Nanobody replacements against sigma-70 region 2

The nanobody covers a helical face of sigma-70 region 2 from Sphingobacterium spiritivorum, where aromatic and aliphatic side chains lie among polar ones. All structures and binding outcomes here come from a model, not from measurement.

Target sequence: MPKETDYNTLSDQQLMILIGQDDYAGFTALYLRHIQELIQYARRLHTDEEESNDFVQEVFASLWMRRHELNLDTPLAWLYMSVRKQMLHSLRKTKKQRQIH

Starting nanobody: EVQLQASGGGLVQAGGSLRLSCAASRSLSSLPEMGWYRQAPGKQRELVASILLFGITYYPDSVKGRFAISRDNAENTVYLQMNSLKPEDTAVYYCNTKDYSREEFWGQGTQVTVSS

Predicted starting complex, target first:
Amino acid sequence: MPKETDYNTLSDQQLMILIGQDDYAGFTALYLRHIQELIQYARRLHTDEEESNDFVQEVFASLWMRRHELNLDTPLAWLYMSVRKQMLHSLRKTKKQRQIH
Amino acid sequence: EVQLQASGGGLVQAGGSLRLSCAASRSLSSLPEMGWYRQAPGKQRELVASILLFGITYYPDSVKGRFAISRDNAENTVYLQMNSLKPEDTAVYYCNTKDYSREEFWGQGTQVTVSS
Repeated sequence: MPKETDYNTLSDQQLMILIGQDDYAGFTALYLRHIQELIQYARRLHTDEEESNDFVQEVFASLWMRRHELNLDTPLAWLYMSVRKQMLHSLRKTKKQRQIH
Repeated sequence: EVQLQASGGGLVQAGGSLRLSCAASRSLSSLPEMGWYRQAPGKQRELVASILLFGITYYPDSVKGRFAISRDNAENTVYLQMNSLKPEDTAVYYCNTKDYSREEFWGQGTQVTVSS
């Protein structure tokens, strides 16, 4: 079994560098490291468990899709702020739908 | 502890299709990452498809557009649909998962042979 990069020892910033170089294993390492805490954060902001999971999924998908354009000094802070943005966007849609009806 | 059972390999002509199956001993909803890897003789094992808990998928350029990973939560099974197969796809294929502690679990390999 060949020796591979031990992603568990890398900082979030080091992982983002690898992610920007299309290193999918670096991406899944960041994902596995933070996914549960981000879900818990989303649930504190929003009571719907499935929507909370969707917010977190959309944030990670966005990070991967935009990996060549993102230059993050603090990747974890960006993740938390992005989840909050998704929740606020969802609340605006819900208010708009109720106002129509 | 996760046990994975890979199946579905075989011999197929170039241009043909195969579907590999990976049955898991634990609910797929508790497995945040599942993937398919392949290893040809004399080469290193390489990732060919990955699916995350909420549906994010990844494929390297060598198989993108030809391979599709999917999950069936009711059957606790992850599939790899392989289309437009080439002799270069000949390899032993392995399924793999990582849990939230980043521990890896591997299935036994299944041989795929693509003849010209």

Numbering is sequential along each chain and follows no antibody scheme. At the start, the binder's CDR2 lies across target Y24, F27, Y31, Q57, F60 and W64. CDR1 touches target T28 and L32, while CDR3 reaches target N8, L32, R33, I35 and Q36. Each step makes replacements in the reference, the best design so far, and is compared with it.

Step 1. L52N/D99W is predicted to destabilize the complex greatly. In the reference, binder L52 in CDR2 rests against target F27 and Y31, while binder D99 in CDR3 only grazes target L32. The variant cannot be placed reliably, so its contacts are unknown. A polar amide may suit the aromatic patch poorly, or tryptophan may crowd CDR3, but this pair cannot separate the two.

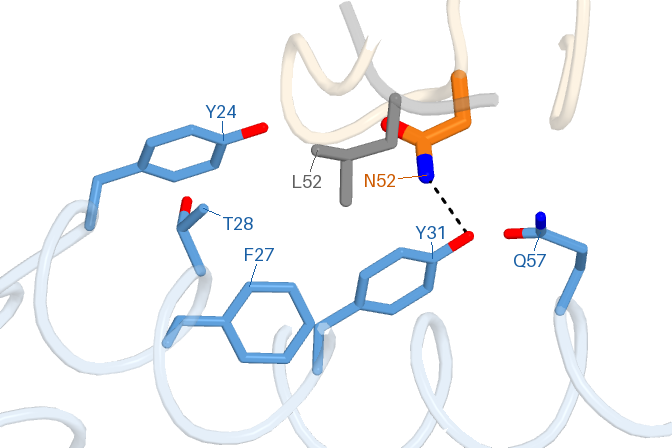
L52N is shown with target Y24, F27, T28, Y31 and Q57, with the old side chain gray, the new one orange and target residues blue. Only one of the repeated predictions is pictured each time, with dashes for its possible hydrogen bonds; only those that persist from model to model count as bonds in the text.

Step 2. With Y100R, predicted binding is weaker. The CDR3 tyrosine lies against target I35 and Q36, whereas arginine finds no lasting partner. Binder K98 and R102 also lose target L32, although some contacts form elsewhere. A broad ring probably covers this uncharged patch better than a flexible, charged chain.

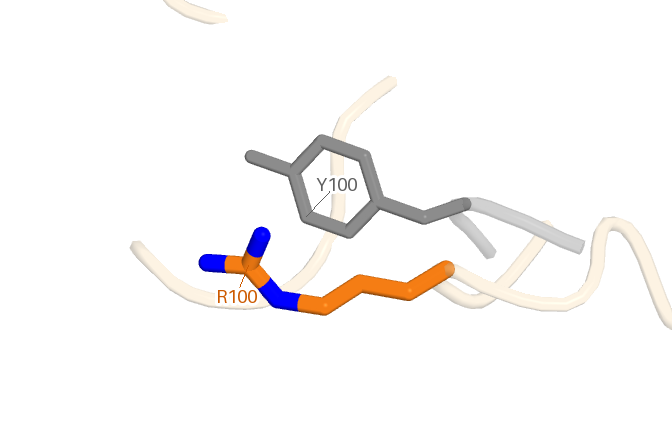
Y100R is shown with the old binder laid onto the new pose.

Step 3. L52S is computed to be highly unfavorable. The leucine that meets target F27 and Y31 gives way to a small polar side chain, and no dependable pose emerges. A change at position 52 is thus enough for a large predicted loss, likely because those rings need a nonpolar partner.

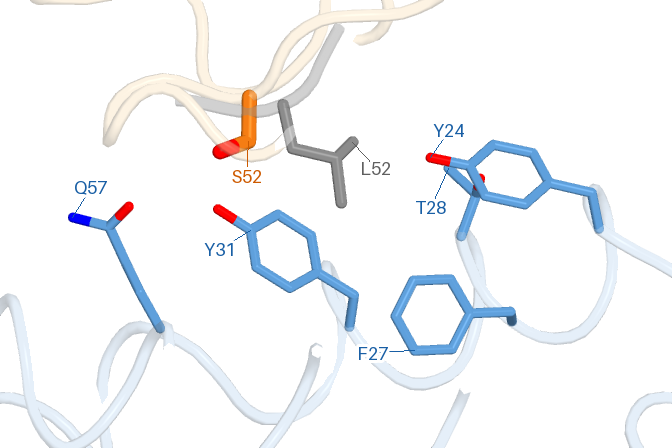
L52S is shown with target Y24, F27, T28, Y31 and Q57.

Step 4. K98R leaves predicted binding about the same. Arginine keeps this CDR3 position against target L32 and adds a hydrogen bond to target T28, but binder R102 loses its hold on target N8. The gain and loss may cancel, and the starting design remains the reference.

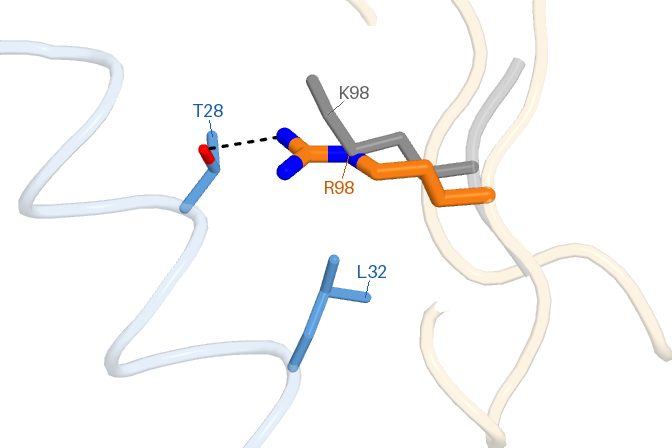
K98R is shown with target T28 and L32.

Step 5. G55L/E104D is predicted to boost binding and becomes the reference. Binder G55 in CDR2 brushes target Q57, yet its leucine replacement has no consistent contact in this model, nor does either acid at CDR3 position 104. Elsewhere, binder R102 gains target Y7 and A29. The loops may settle differently, but direct contacts do not explain the gain, and neither replacement can be credited alone.

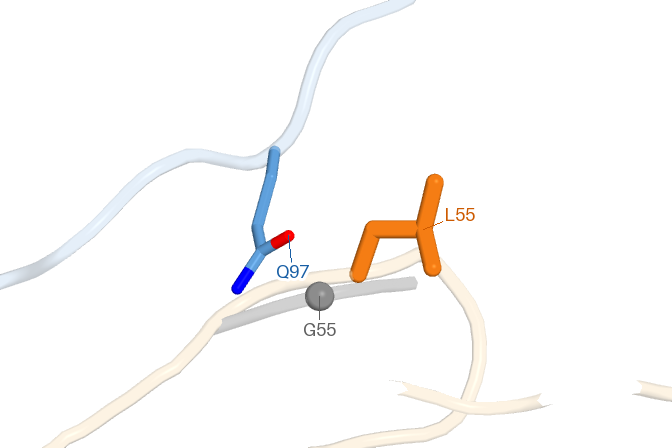
G55L is shown with target Q97.

Step 6. L53G is predicted to stabilize the complex and is carried forward. The CDR2 leucine only skims target Y31 and Q57, whereas glycine makes a backbone hydrogen bond to target Y31. Binder E33 loses contact with target T28. Removing a little-used side chain plausibly lets the main chain turn toward the tyrosine.

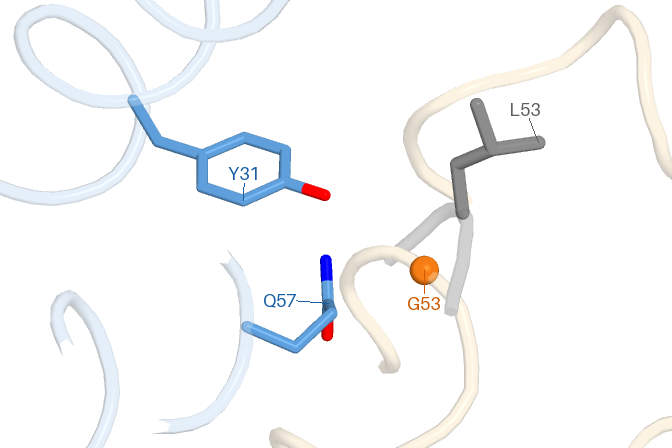
L53G is shown with target Y31 and Q57.

Step 7. L55Y is computed to be roughly neutral and is not kept. In the current reference, binder L55 leans on target Q57. Tyrosine preserves that contact and hydrogen bonds to the backbone of target D54. Meanwhile, binder I56 loses target F27, and the hydrogen bond to target N8 passes from binder R102 to the S101 backbone. The result looks like an even trade.

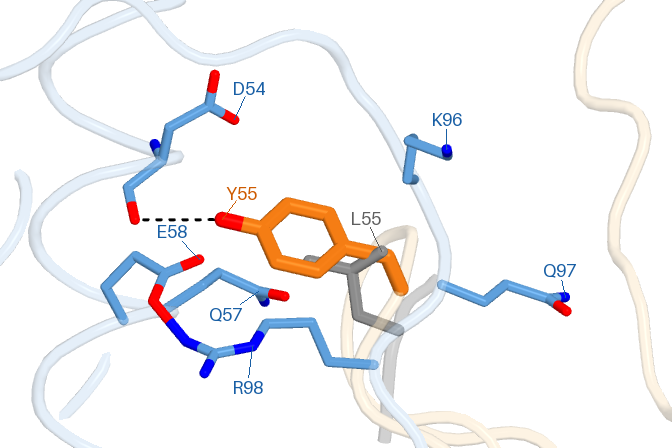
L55Y is shown with nearby target residues, including D54, Q57 and E58.

Step 8. S101N/E103R makes little difference to predicted binding, so the reference stands. Neither CDR3 position holds the target steadily beforehand. Afterward, the backbone of binder N101 bonds to target N8 and binder I56 gains target Y31, while binder R103 has no regular partner. The charge reversal appears tolerated, but the added contacts bring no clear benefit.

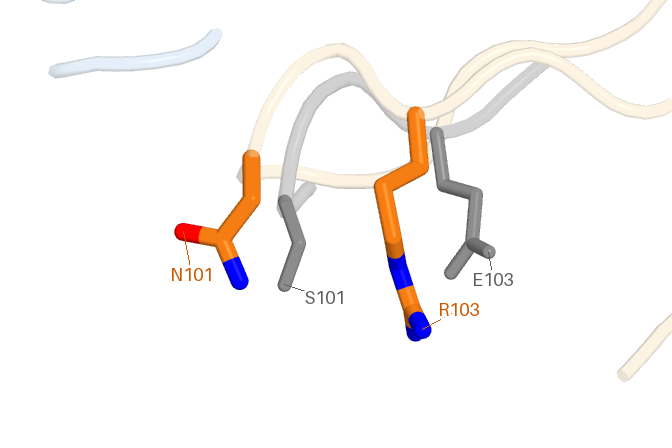
S101N/E103R is shown, with no target residue near enough to draw.

Step 9. With S101N alone, predicted binding is essentially unchanged, and serine stays. The backbone bond to target N8 appears again, while binder R102 loses contact with that residue. These neighboring CDR3 positions may offer equivalent ways of reaching it. Comparison with step 8 suggests that E103R adds little in this setting.

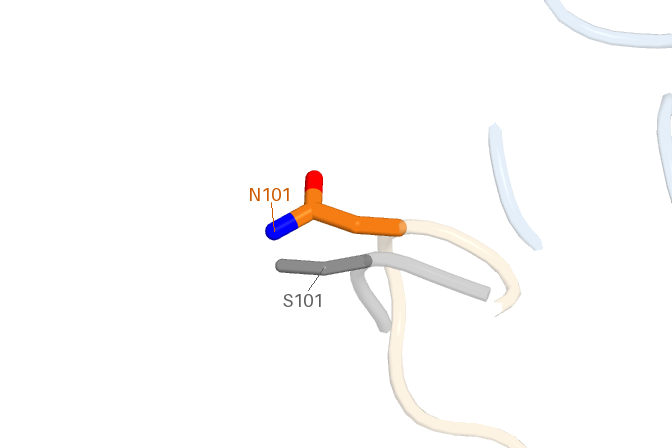
S101N is shown, with no target residue in drawing range.

Step 10. S30R is predicted neither to boost nor to diminish binding appreciably, and is left out. This CDR1 position makes no sustained target contact as serine or as arginine. The extra length and charge probably end up in solvent.

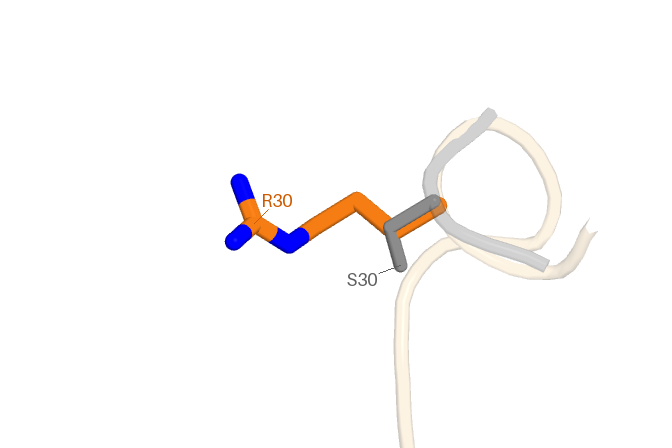
S30R is shown, with no target residue close enough to include.

Step 11. L31F/S101N is predicted to diminish binding. Neither position has a persistent target contact before or after, so contacts offer no explanation. Because S101N alone is neutral on the same reference, suspicion falls on L31F, alone or in combination. The larger ring might disturb the shape of CDR1.

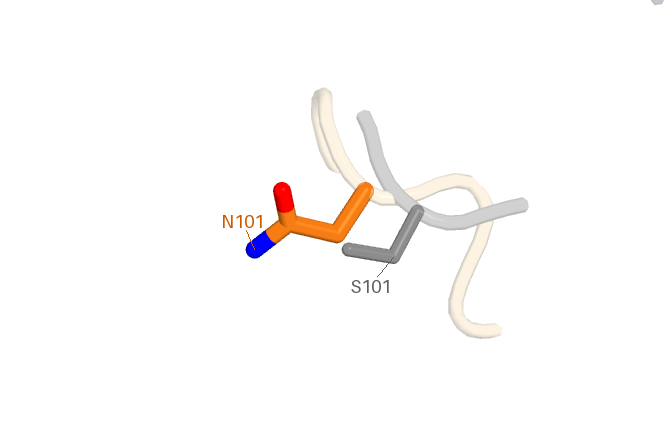
The S101N replacement of L31F/S101N is shown without target residues.

Step 12. For I56R/Y100H, predicted binding is much weaker. In the reference, binder I56 in CDR2 sits against target F27, F60 and A61, and binder Y100 covers target I35 and Q36. The variant has no trustworthy placement. Burying a charge in the nonpolar patch would be costly, and histidine offers less surface than tyrosine, so either replacement or both may be responsible.

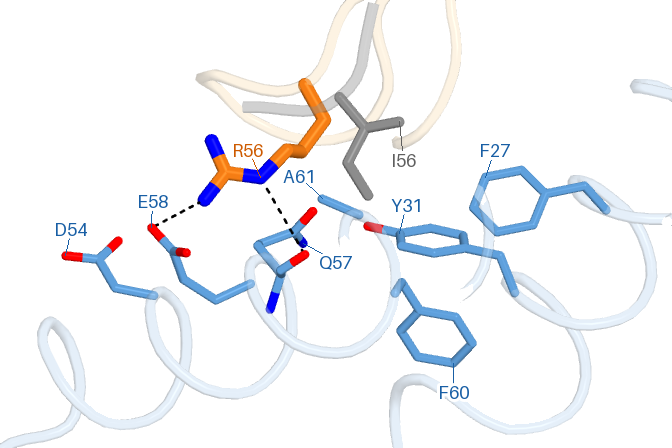
I56R is shown with nearby target residues, including F27, Y31, Q57, F60 and A61.

Step 13. L52P/L55A is predicted to destabilize the complex severely. Binder L52 by now spans target Y24, F27, T28 and Y31, of which proline retains only Y31. Alanine at binder position 55 trades leucine's packing against target Q57 for glancing contact with Q57 and A61, and binder R102 loses its hydrogen bond to target N8. The loss fits the earlier sensitivity of position 52, and proline may also distort the backbone, though alanine's share is unknown.

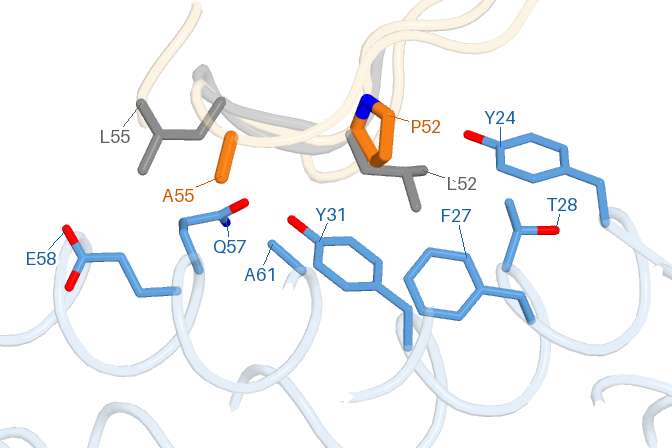
L52P/L55A is shown with target Y24, F27, T28, Y31, Q57, E58 and A61.

Step 14. Y58H is computed to be unfavorable. The CDR2 tyrosine bridges target Y24 and W64, while histidine reaches only Y24. Binder R102 also stops packing against target N8. The smaller, more polar ring seems unable to cover both aromatic partners.

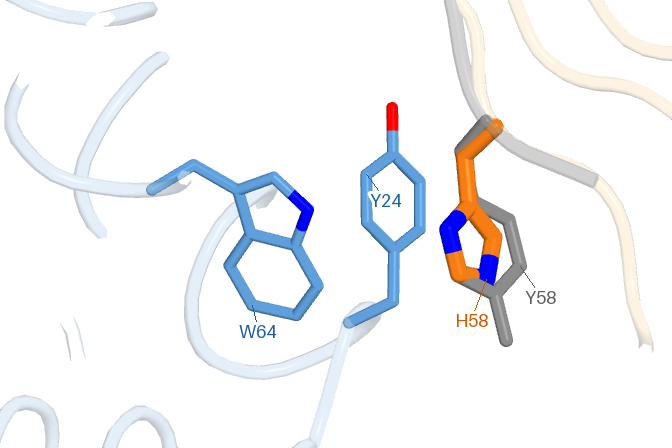
Y58H is shown with target Y24 and W64.

Step 15. R102G has no clear effect on predicted binding and is not adopted. The CDR3 arginine touches target N8, A29, L32 and R33, with hydrogen bonds to N8 and the A29 backbone, while glycine merely brushes target L32. In return, binder K98 reaches target T28 and the binder S101 backbone bonds to target N8. These contacts, with relief of repulsion from target R33, may offset the loss. A residue with many contacts can still be dispensable.

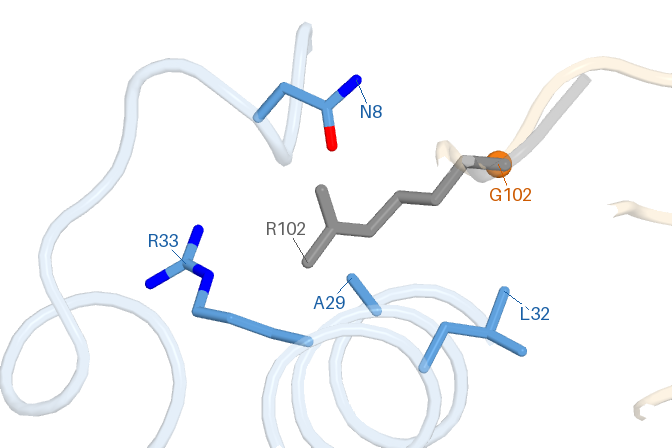
R102G is shown with target N8, A29, L32 and R33.

Step 16. With F54E/E103R, predicted binding is stronger, and the pair enters the reference. Binder position 54 in CDR2 only grazes target Q57 before and after, and position 103 remains without a steady partner. The differences lie nearby: binder L55 gains target D54, the binder S101 backbone takes over the bond to target N8, and binder R102 bonds to the backbone of target A25. The effect thus appears indirect. The neutrality of E103R in step 8 points toward F54E or the combination, but F54E is not tested alone.

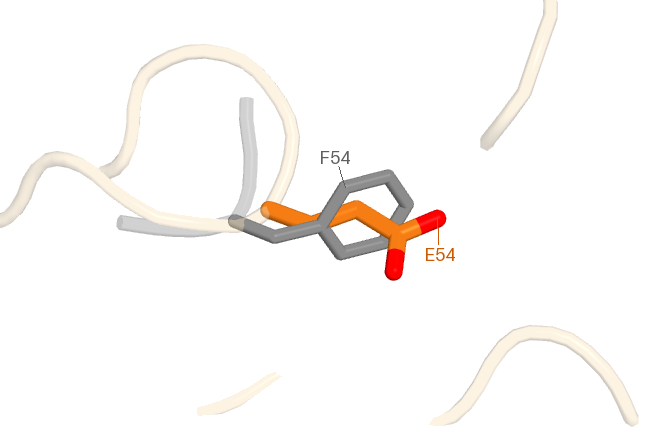
F54E is shown, with no target residue near enough to draw.

Step 17. P32S/L55F is predicted to diminish binding. Binder P32 in CDR1 rests on target L32, a contact that serine gives up. Phenylalanine at binder position 55 keeps target D54 and Q57 and adds E58, but lacks the backbone bond to Q57. Binder L31 gains target Y31, I39 and N53, while binder R102 loses hydrogen bonds to target A25 and T28. The new contacts apparently do not repay the lost ones, and the cost cannot be assigned to one replacement.

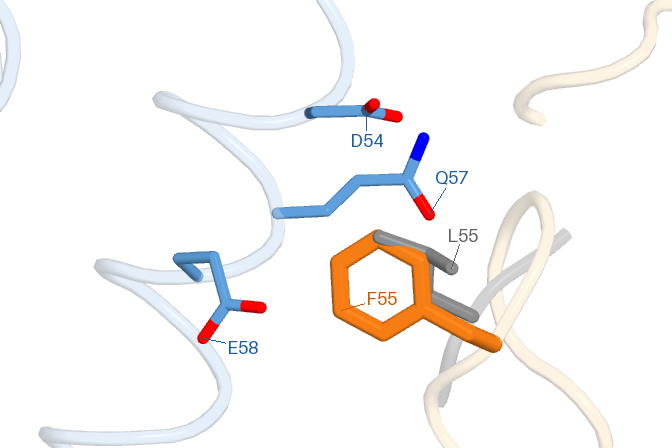
L55F is shown with target D54, Q57 and E58.

Step 18. S101G is computed to be strongly unfavorable. Binder S101 bonds to target N8 through its backbone, and the variant yields no reliable pose. Glycine could make the same bond in principle, so that contact alone does not explain the loss. Since asparagine is tolerated on an earlier reference, a side chain here may help to hold CDR3 in shape.

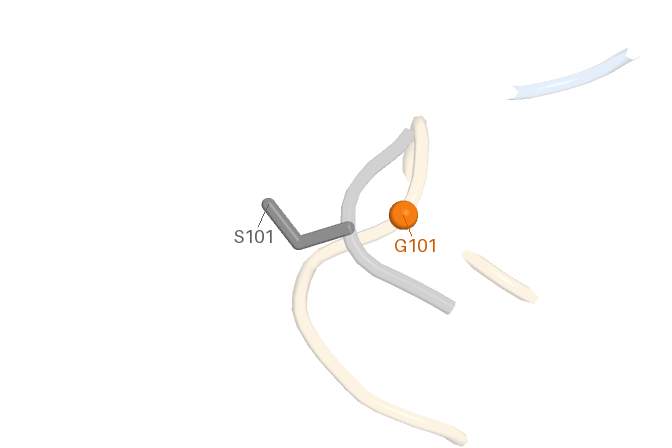
S101G is shown with the variant laid onto the earlier design's pose.

The best design is the reference from step 16, which carries L53G/F54E/G55L/E103R/E104D. Its predicted binding is much stronger than that of the start, and its interface is modelled with confidence.

Final nanobody: EVQLQASGGGLVQAGGSLRLSCAASRSLSSLPEMGWYRQAPGKQRELVASILGELITYYPDSVKGRFAISRDNAENTVYLQMNSLKPEDTAVYYCNTKDYSRRDFWGQGTQVTVSS

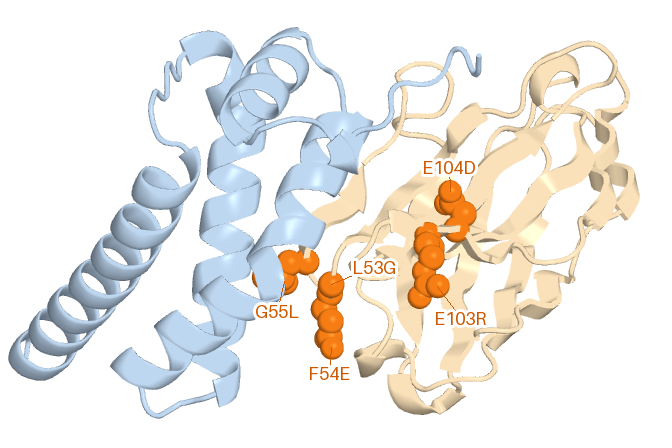
The whole final complex is shown with the target pale blue, the binder pale orange and the side chains that differ from the start as orange spheres.

Against this target, the predictions favor nonpolar CDR2 side chains over the aromatic patch. Binder L52 is the clearest case, covering target F27, T28 and Y31. Binder Y58 supplies a ring large enough to span target Y24 and W64, and binder I56 meets target F27, F60 and A61, although it is never varied alone. Binder L47 and S50 also contact target Y24 but are untested. Within the loop, glycine is favored over leucine at 53, glutamate is accepted at 54, and leucine or tyrosine serves at 55.

In CDR3, the predictions favor tyrosine at binder position 100, against target I35 and Q36, and serine or asparagine at 101, with the backbone near target N8. Binder positions 98 and 102 tolerate the replacements tried. The computed outcomes argue against a small polar residue at binder position 52, histidine at 58, arginine at 100 and glycine at 101. Less certainly, because they come from paired replacements, they also discourage phenylalanine at 31, loss of proline at 32, proline at 52 and a positive charge at 56.